# Side-chain swaps in a minibinder against YgiN

Our target is the quinol monooxygenase YgiN from Glycomyces: MITVHAYLHALPEHREAYLDGLRALQAATLEHDTGCLAYRFWEALDEPNTFICVEAWADIAALNAHLDAPHHTEIAAHLDPYRAAPADVQVFESTPISL

We start from this 86-residue minibinder: RREKVRKFKEEFLEFVERAWRETFRDDPEARRAPPPAMLFIVIDNGEGVKIDMKLEIPENVKDEKKLRRFRRELNKEFRRLLRKYR

Structure prediction before any mutation:
Amino acid sequence: MITVHAYLHALPEHREAYLDGLRALQAATLEHDTGCLAYRFWEALDEPNTFICVEAWADIAALNAHLDAPHHTEIAAHLDPYRAAPADVQVFESTPISL
Amino acid sequence: RREKVRKFKEEFLEFVERAWRETFRDDPEARRAPPPAMLFIVIDNGEGVKIDMKLEIPENVKDEKKLRRFRRELNKEFRRLLRKYR
């Protein structure tokens, strides 16, 4: 399983436009990207307009297909003017455990 | 260390429930809804424990001022608990 943590930064004056893009990306990812096991955006408590996408993918091929998908590339480009900083992405090979 | 993280989470979640009800006490629709979900990120590398937390992004919130107040109260309590459970 592949886990992704993507840290995202929106310009405060463009927060709502940025969130609209994130919601569209989430919807398109869940609808179209085979092998997506989880895909959700969260917001930092102590840094307004800093977000994390927490993703889980069946394998690296599924993740790479997502990164190359038109909805990903098009929405990412649409969001570029609204970013306060470049996205910071961490990718892990992971195994779920029960507690 | 697991016990400290568990106590931290319990105490924080209890605060979140109370703060949500207080902040939205005059909004019956919001008061019936659960507080925003939370993502806890806990890193234990043997040298120490780092705890971080993220909030669910609210959908179509009408009262931005109340939401900002709620977030400020949560951040204040989160920092207090980080000091308490060092």

The site centres on a target strand carrying R40, W42, E43 and A44, followed by a loop with L45 and D46. The binder lays its second strand alongside and brings its third helix against that loop.

Every structure and outcome here comes from computation, with nothing measured. Each design is built on and compared with the best so far, which we call the template.

## L39M and I57D

If we make L39M and I57D, the binder is predicted to bind worse. In the template, strand residue L39 touches target W42, while loop residue I57 nestles among target L19, F41, W42 and F51. The variant has no reliable placement. Burying aspartate in that greasy patch is probably costly, though either swap could contribute.

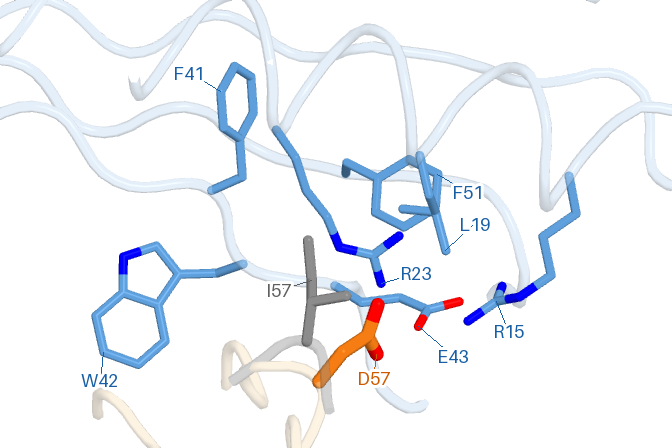
I57D overlaid on the template's pose near target L19, F41, W42 and F51, with the old side chain gray, the new one orange and target residues blue. Only one of the repeated predictions is pictured each time, with dashes for its possible hydrogen bonds; the text counts only contacts that most of the models share.

## M53Q and R71V

After M53Q and R71V, the modelled interface is plausibly less stable. Binder M53 rests against target L45, and R71, on the third helix, makes a salt bridge with target E43 and a hydrogen bond to the A44 backbone. No dependable pose emerges, so we can only suspect that both losses matter.

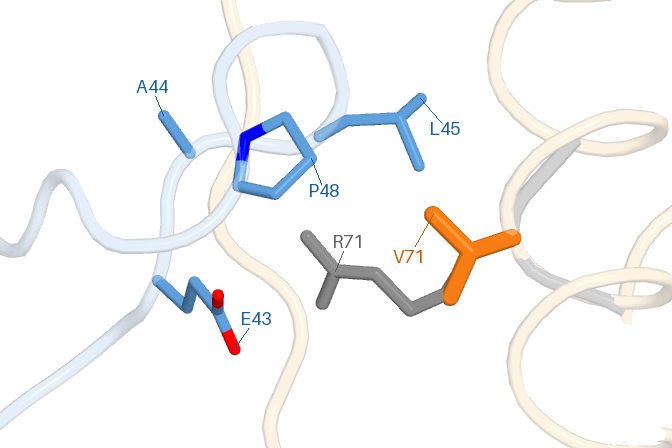
R71V overlaid on the template's pose, beside target E43, A44 and L45.

## L55A and E56D

The predicted effect of L55A and E56D on binding is a reduction. Binder L55 pairs its backbone with target E43 and touches L45; binder E56 reaches target R40 and W42. The shorter side chains may fall short of their partners, but the new arrangement is uncertain.

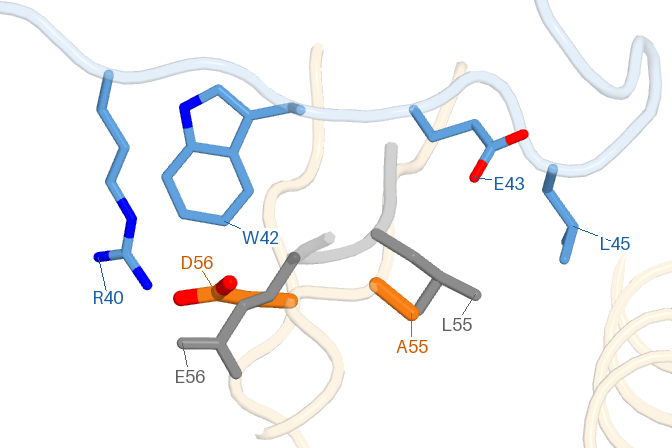
L55A and E56D overlaid on the template's pose, with target R40, W42, E43 and L45.

## R71E

R71E likely disfavors complex formation, according to the prediction. Here we reverse the charge of the binder residue that pairs with target E43. We get no trustworthy complex, but repulsion between the acids is a reasonable inference.

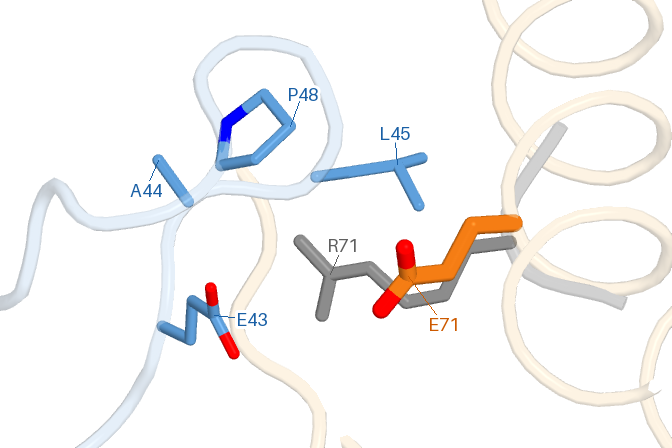
R71E overlaid on the template's pose, near target E43 and A44.

## M38V and L55F

With M38V and L55F, we expect the binder to bind worse. M38, on its first strand, only grazes target W42, whereas L55 sits directly against target E43 and L45. A rigid ring might fit poorly there, though we have no firm pose to check.

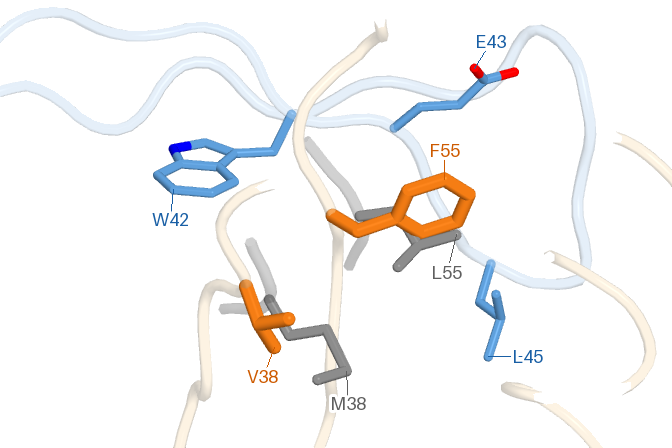
M38V and L55F, with target W42, E43 and L45.

## E56F and L74Q

The computed interface after E56F and L74Q is plausibly less stable. We remove the binder acid that pairs with target R40, and turn a helix leucine lying against target L45 polar. Either could hurt, and the variant's position remains unresolved.

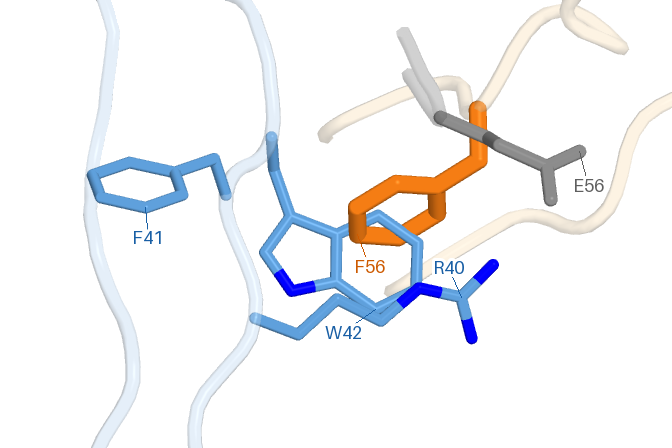
E56F overlaid on the template's pose, near target R40, F41 and W42.

## L39S

Judged against the template, L39S reduces predicted binding. The binder's leucine offers a nonpolar surface to the ring of target W42. Small, polar serine presumably covers it poorly, although no clear pose confirms this.

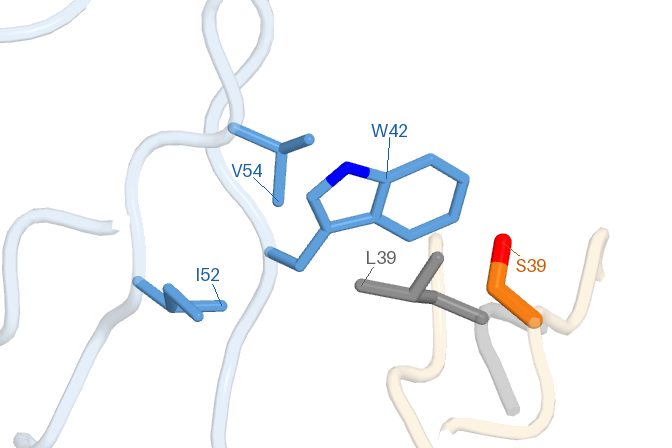
L39S overlaid on the template's pose, with target W42, I52 and V54.

## A37E and E56R

A37E and E56R likely disfavor the modelled complex. Binder loop residue A37 lies against target W42, so we put a charge beside that ring, while R56 would face the equally positive target R40. Both look unfavorable, but the variant cannot be placed with confidence.

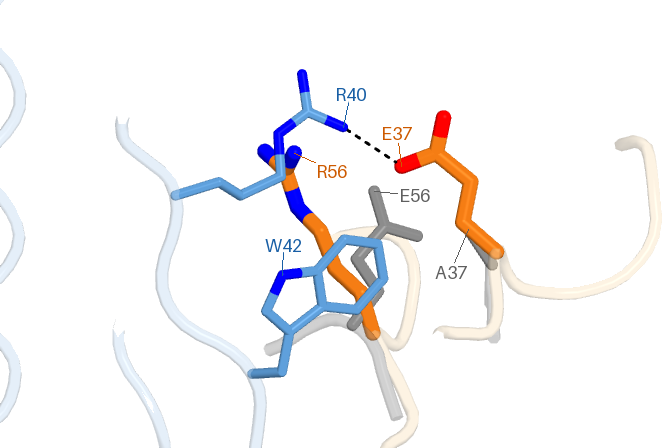
A37E and E56R, with target R40 and W42.

## M38L

If we make M38L, binding is predicted to be worse. The binder's methionine hardly reaches target W42, and the variant lacks a reliable pose. The contacts do not explain this result.

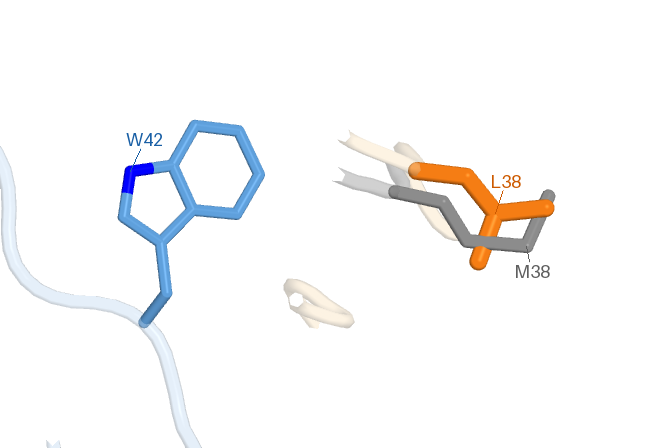
M38L overlaid on the template's pose, beside target W42.

## K54Y and N75R

After K54Y and N75R, the modelled interface is plausibly far more stable. Both binder positions keep their neighbours: Y54 meets target W42, E43, A44 and I52, and R75 meets target L45 and D46. A ring may suit the largely nonpolar patch better than lysine, and arginine may complement the acid, but we cannot divide the credit.

Elsewhere, binder M53 gains a backbone hydrogen bond with target L45, while binder L55 loses touch with that leucine. Binder R71 gives up its packing against target E43 and its bond to A44, and now lies near target R15. This design becomes our template.

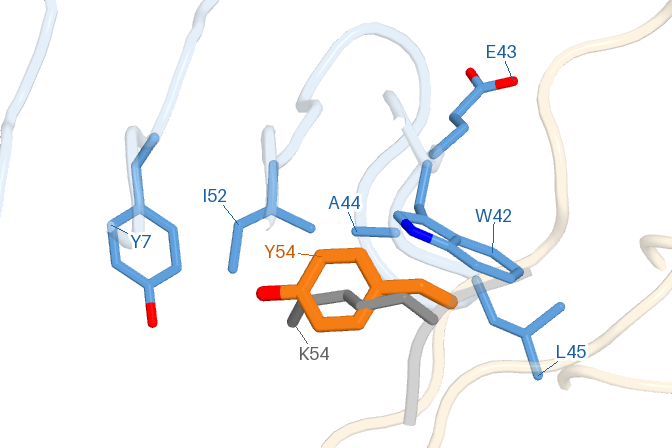
K54Y among target W42, E43, A44 and I52.

## M38V

The effect of M38V on predicted binding is roughly neutral. Valine, like methionine, just brushes target W42. A hydrogen bond from the backbone of binder P58 to target R23 disappears at little apparent cost. We keep M38.

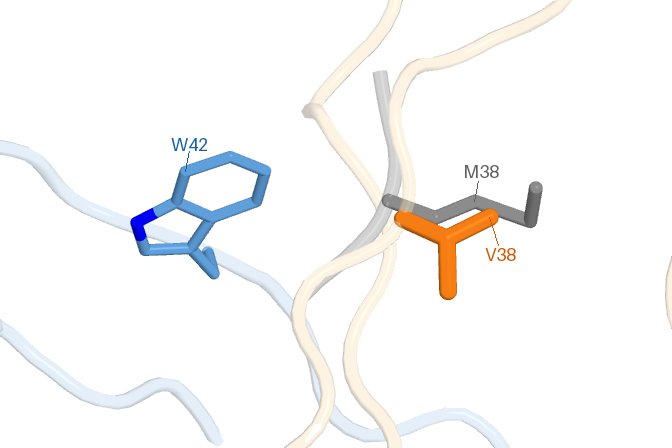
M38V beside target W42.

## L55R

L55R is predicted to disfavor complex formation strongly. Binder R55 keeps the backbone bond with target E43 and even adds a salt bridge to it, but also approaches the positive target R15. Binder F12 gains contact with target L45, and binder P58 loses its bond to target R23. Repulsion and the loss of a nonpolar side chain may outweigh the new bridge.

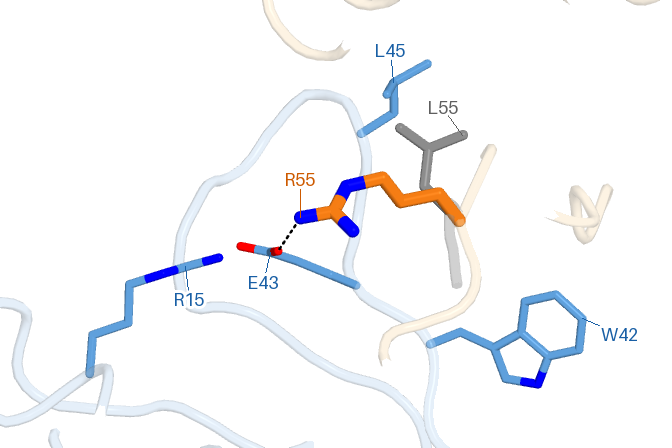
L55R, with target R15, E43 and L45.

## A37L and R75V

If we make A37L and R75V, the binder is expected to bind far worse. Leucine could crowd target W42, and valine lacks arginine's reach and charge near target L45 and D46. Without a credible pose, both ideas remain tentative.

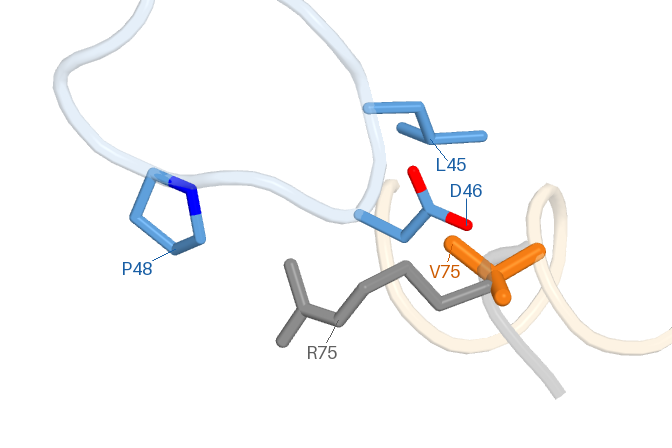
R75V near target L45, D46 and P48.

## A37W and E56M

The computed interface after A37W and E56M is plausibly less stable. Both new binder residues still touch target W42, but M56 merely leans on target R40 where glutamate forms a salt bridge. That loss is a likely cost, though the bulky tryptophan may share the blame.

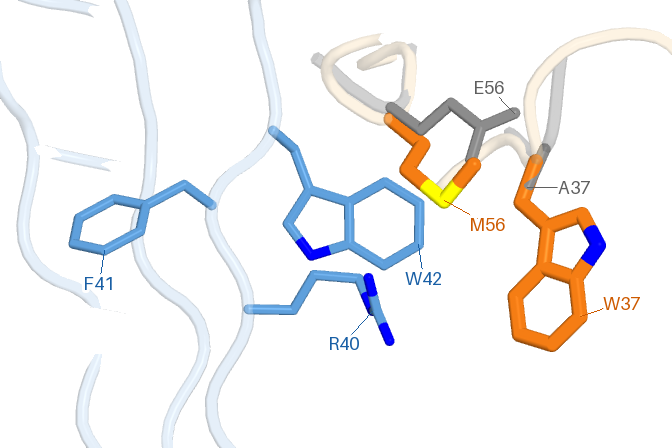
A37W and E56M, with target R40, F41 and W42.

## M53V

The predicted effect of M53V on binding is an improvement. Binder V53 keeps both the backbone bond and the side-chain contact with target L45, and binder F12 now joins in against that leucine. Valine's branched shape favors strands, which may steady the pairing. We carry V53 forward.

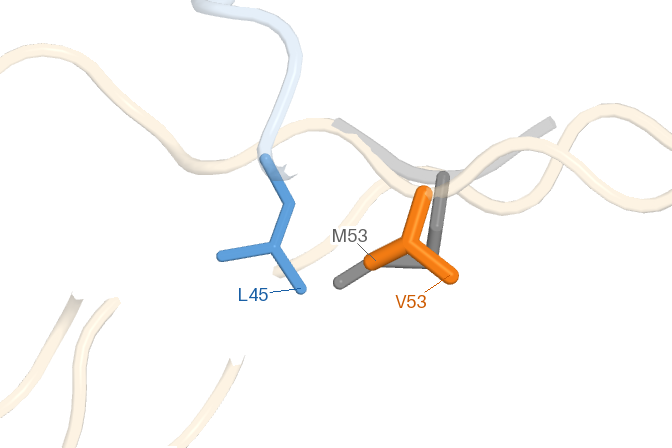
M53V beside target L45.

## F12V

F12V likely disfavors the modelled complex. Phenylalanine reaches from the binder's first helix to target L45, whereas valine makes no consistent target contact. It is probably too short, and may also leave a gap within the binder. We keep F12.

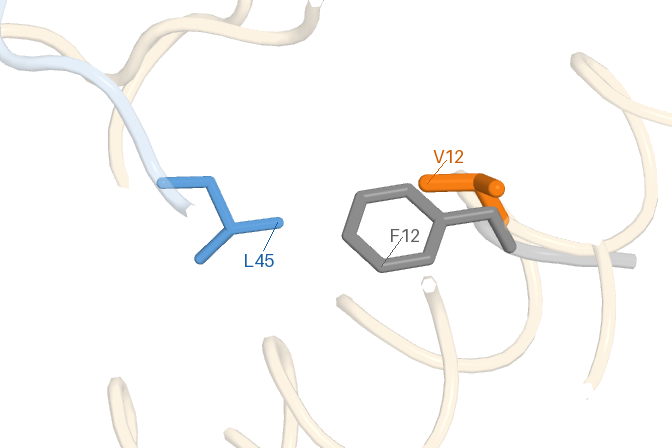
F12V, with target L45.

## F78K

If we make F78K, the binder is predicted to bind better. On its third helix, F78 touches target L45 and D46. Lysine keeps the L45 contact and adds a salt bridge with D46, so its nonpolar stem and charged tip appear to suit this mixed surface.

Meanwhile, binder L55 settles against target E43 and L45, and binder E59 pairs with target R23. Binder F12, E56 and I57 lose contact with target L45, W42 and F41, respectively. We keep K78.

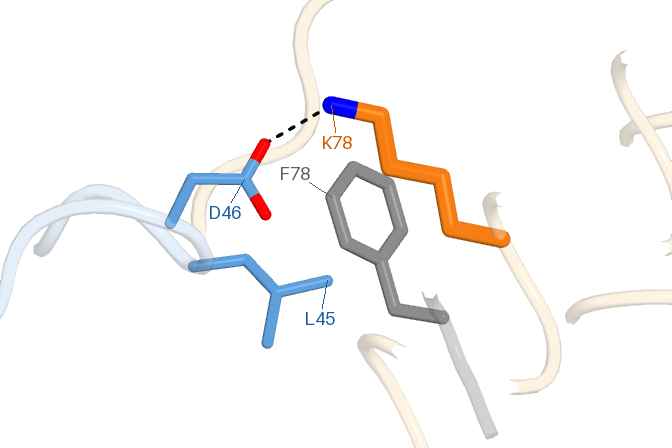
F78K beside target L45 and D46.

## What this target wants

The best design carries M53V, K54Y, N75R and F78K, and is predicted to bind far better than the start, with a confidently modelled interface.

Here is its sequence: RREKVRKFKEEFLEFVERAWRETFRDDPEARRAPPPAMLFIVIDNGEGVKIDVYLEIPENVKDEKKLRRFRRELRKEKRRLLRKYR

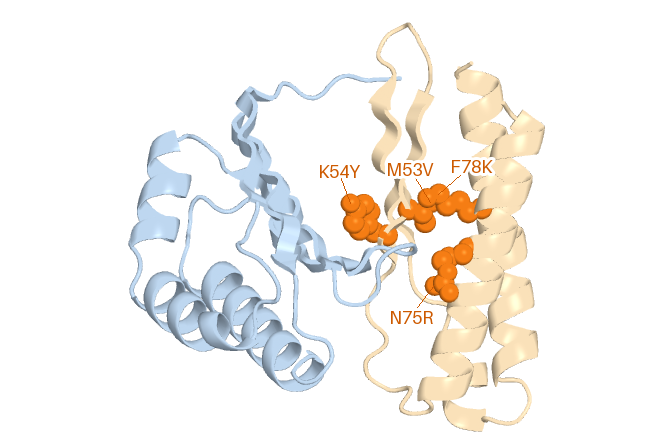
The whole final complex, with the target pale blue, the binder pale orange and side chains that differ from the start as orange spheres.

The predictions favor a binder strand whose backbone pairs with target E43 and L45, carrying valine at 53, tyrosine at 54 and leucine at 55. Around it they favor nonpolar cover: binder A37 and L39 on target W42, binder I57 on target L19 and F51, and binder L74 on target L45. F12 is also preferred to valine, although its target contact comes and goes.

At the edges, they favor complementary charges: binder E56 for target R40, binder R71 for target E43, and binder R75 and K78 near target D46. The preferences at 37, 54, 56, 57, 74 and 75 rest on paired swaps, so hold them more loosely.

As for what to avoid on the binder, the predictions argue against serine at 39, an acid at 71, and especially arginine at 55, where a new salt bridge comes with a like charge close by.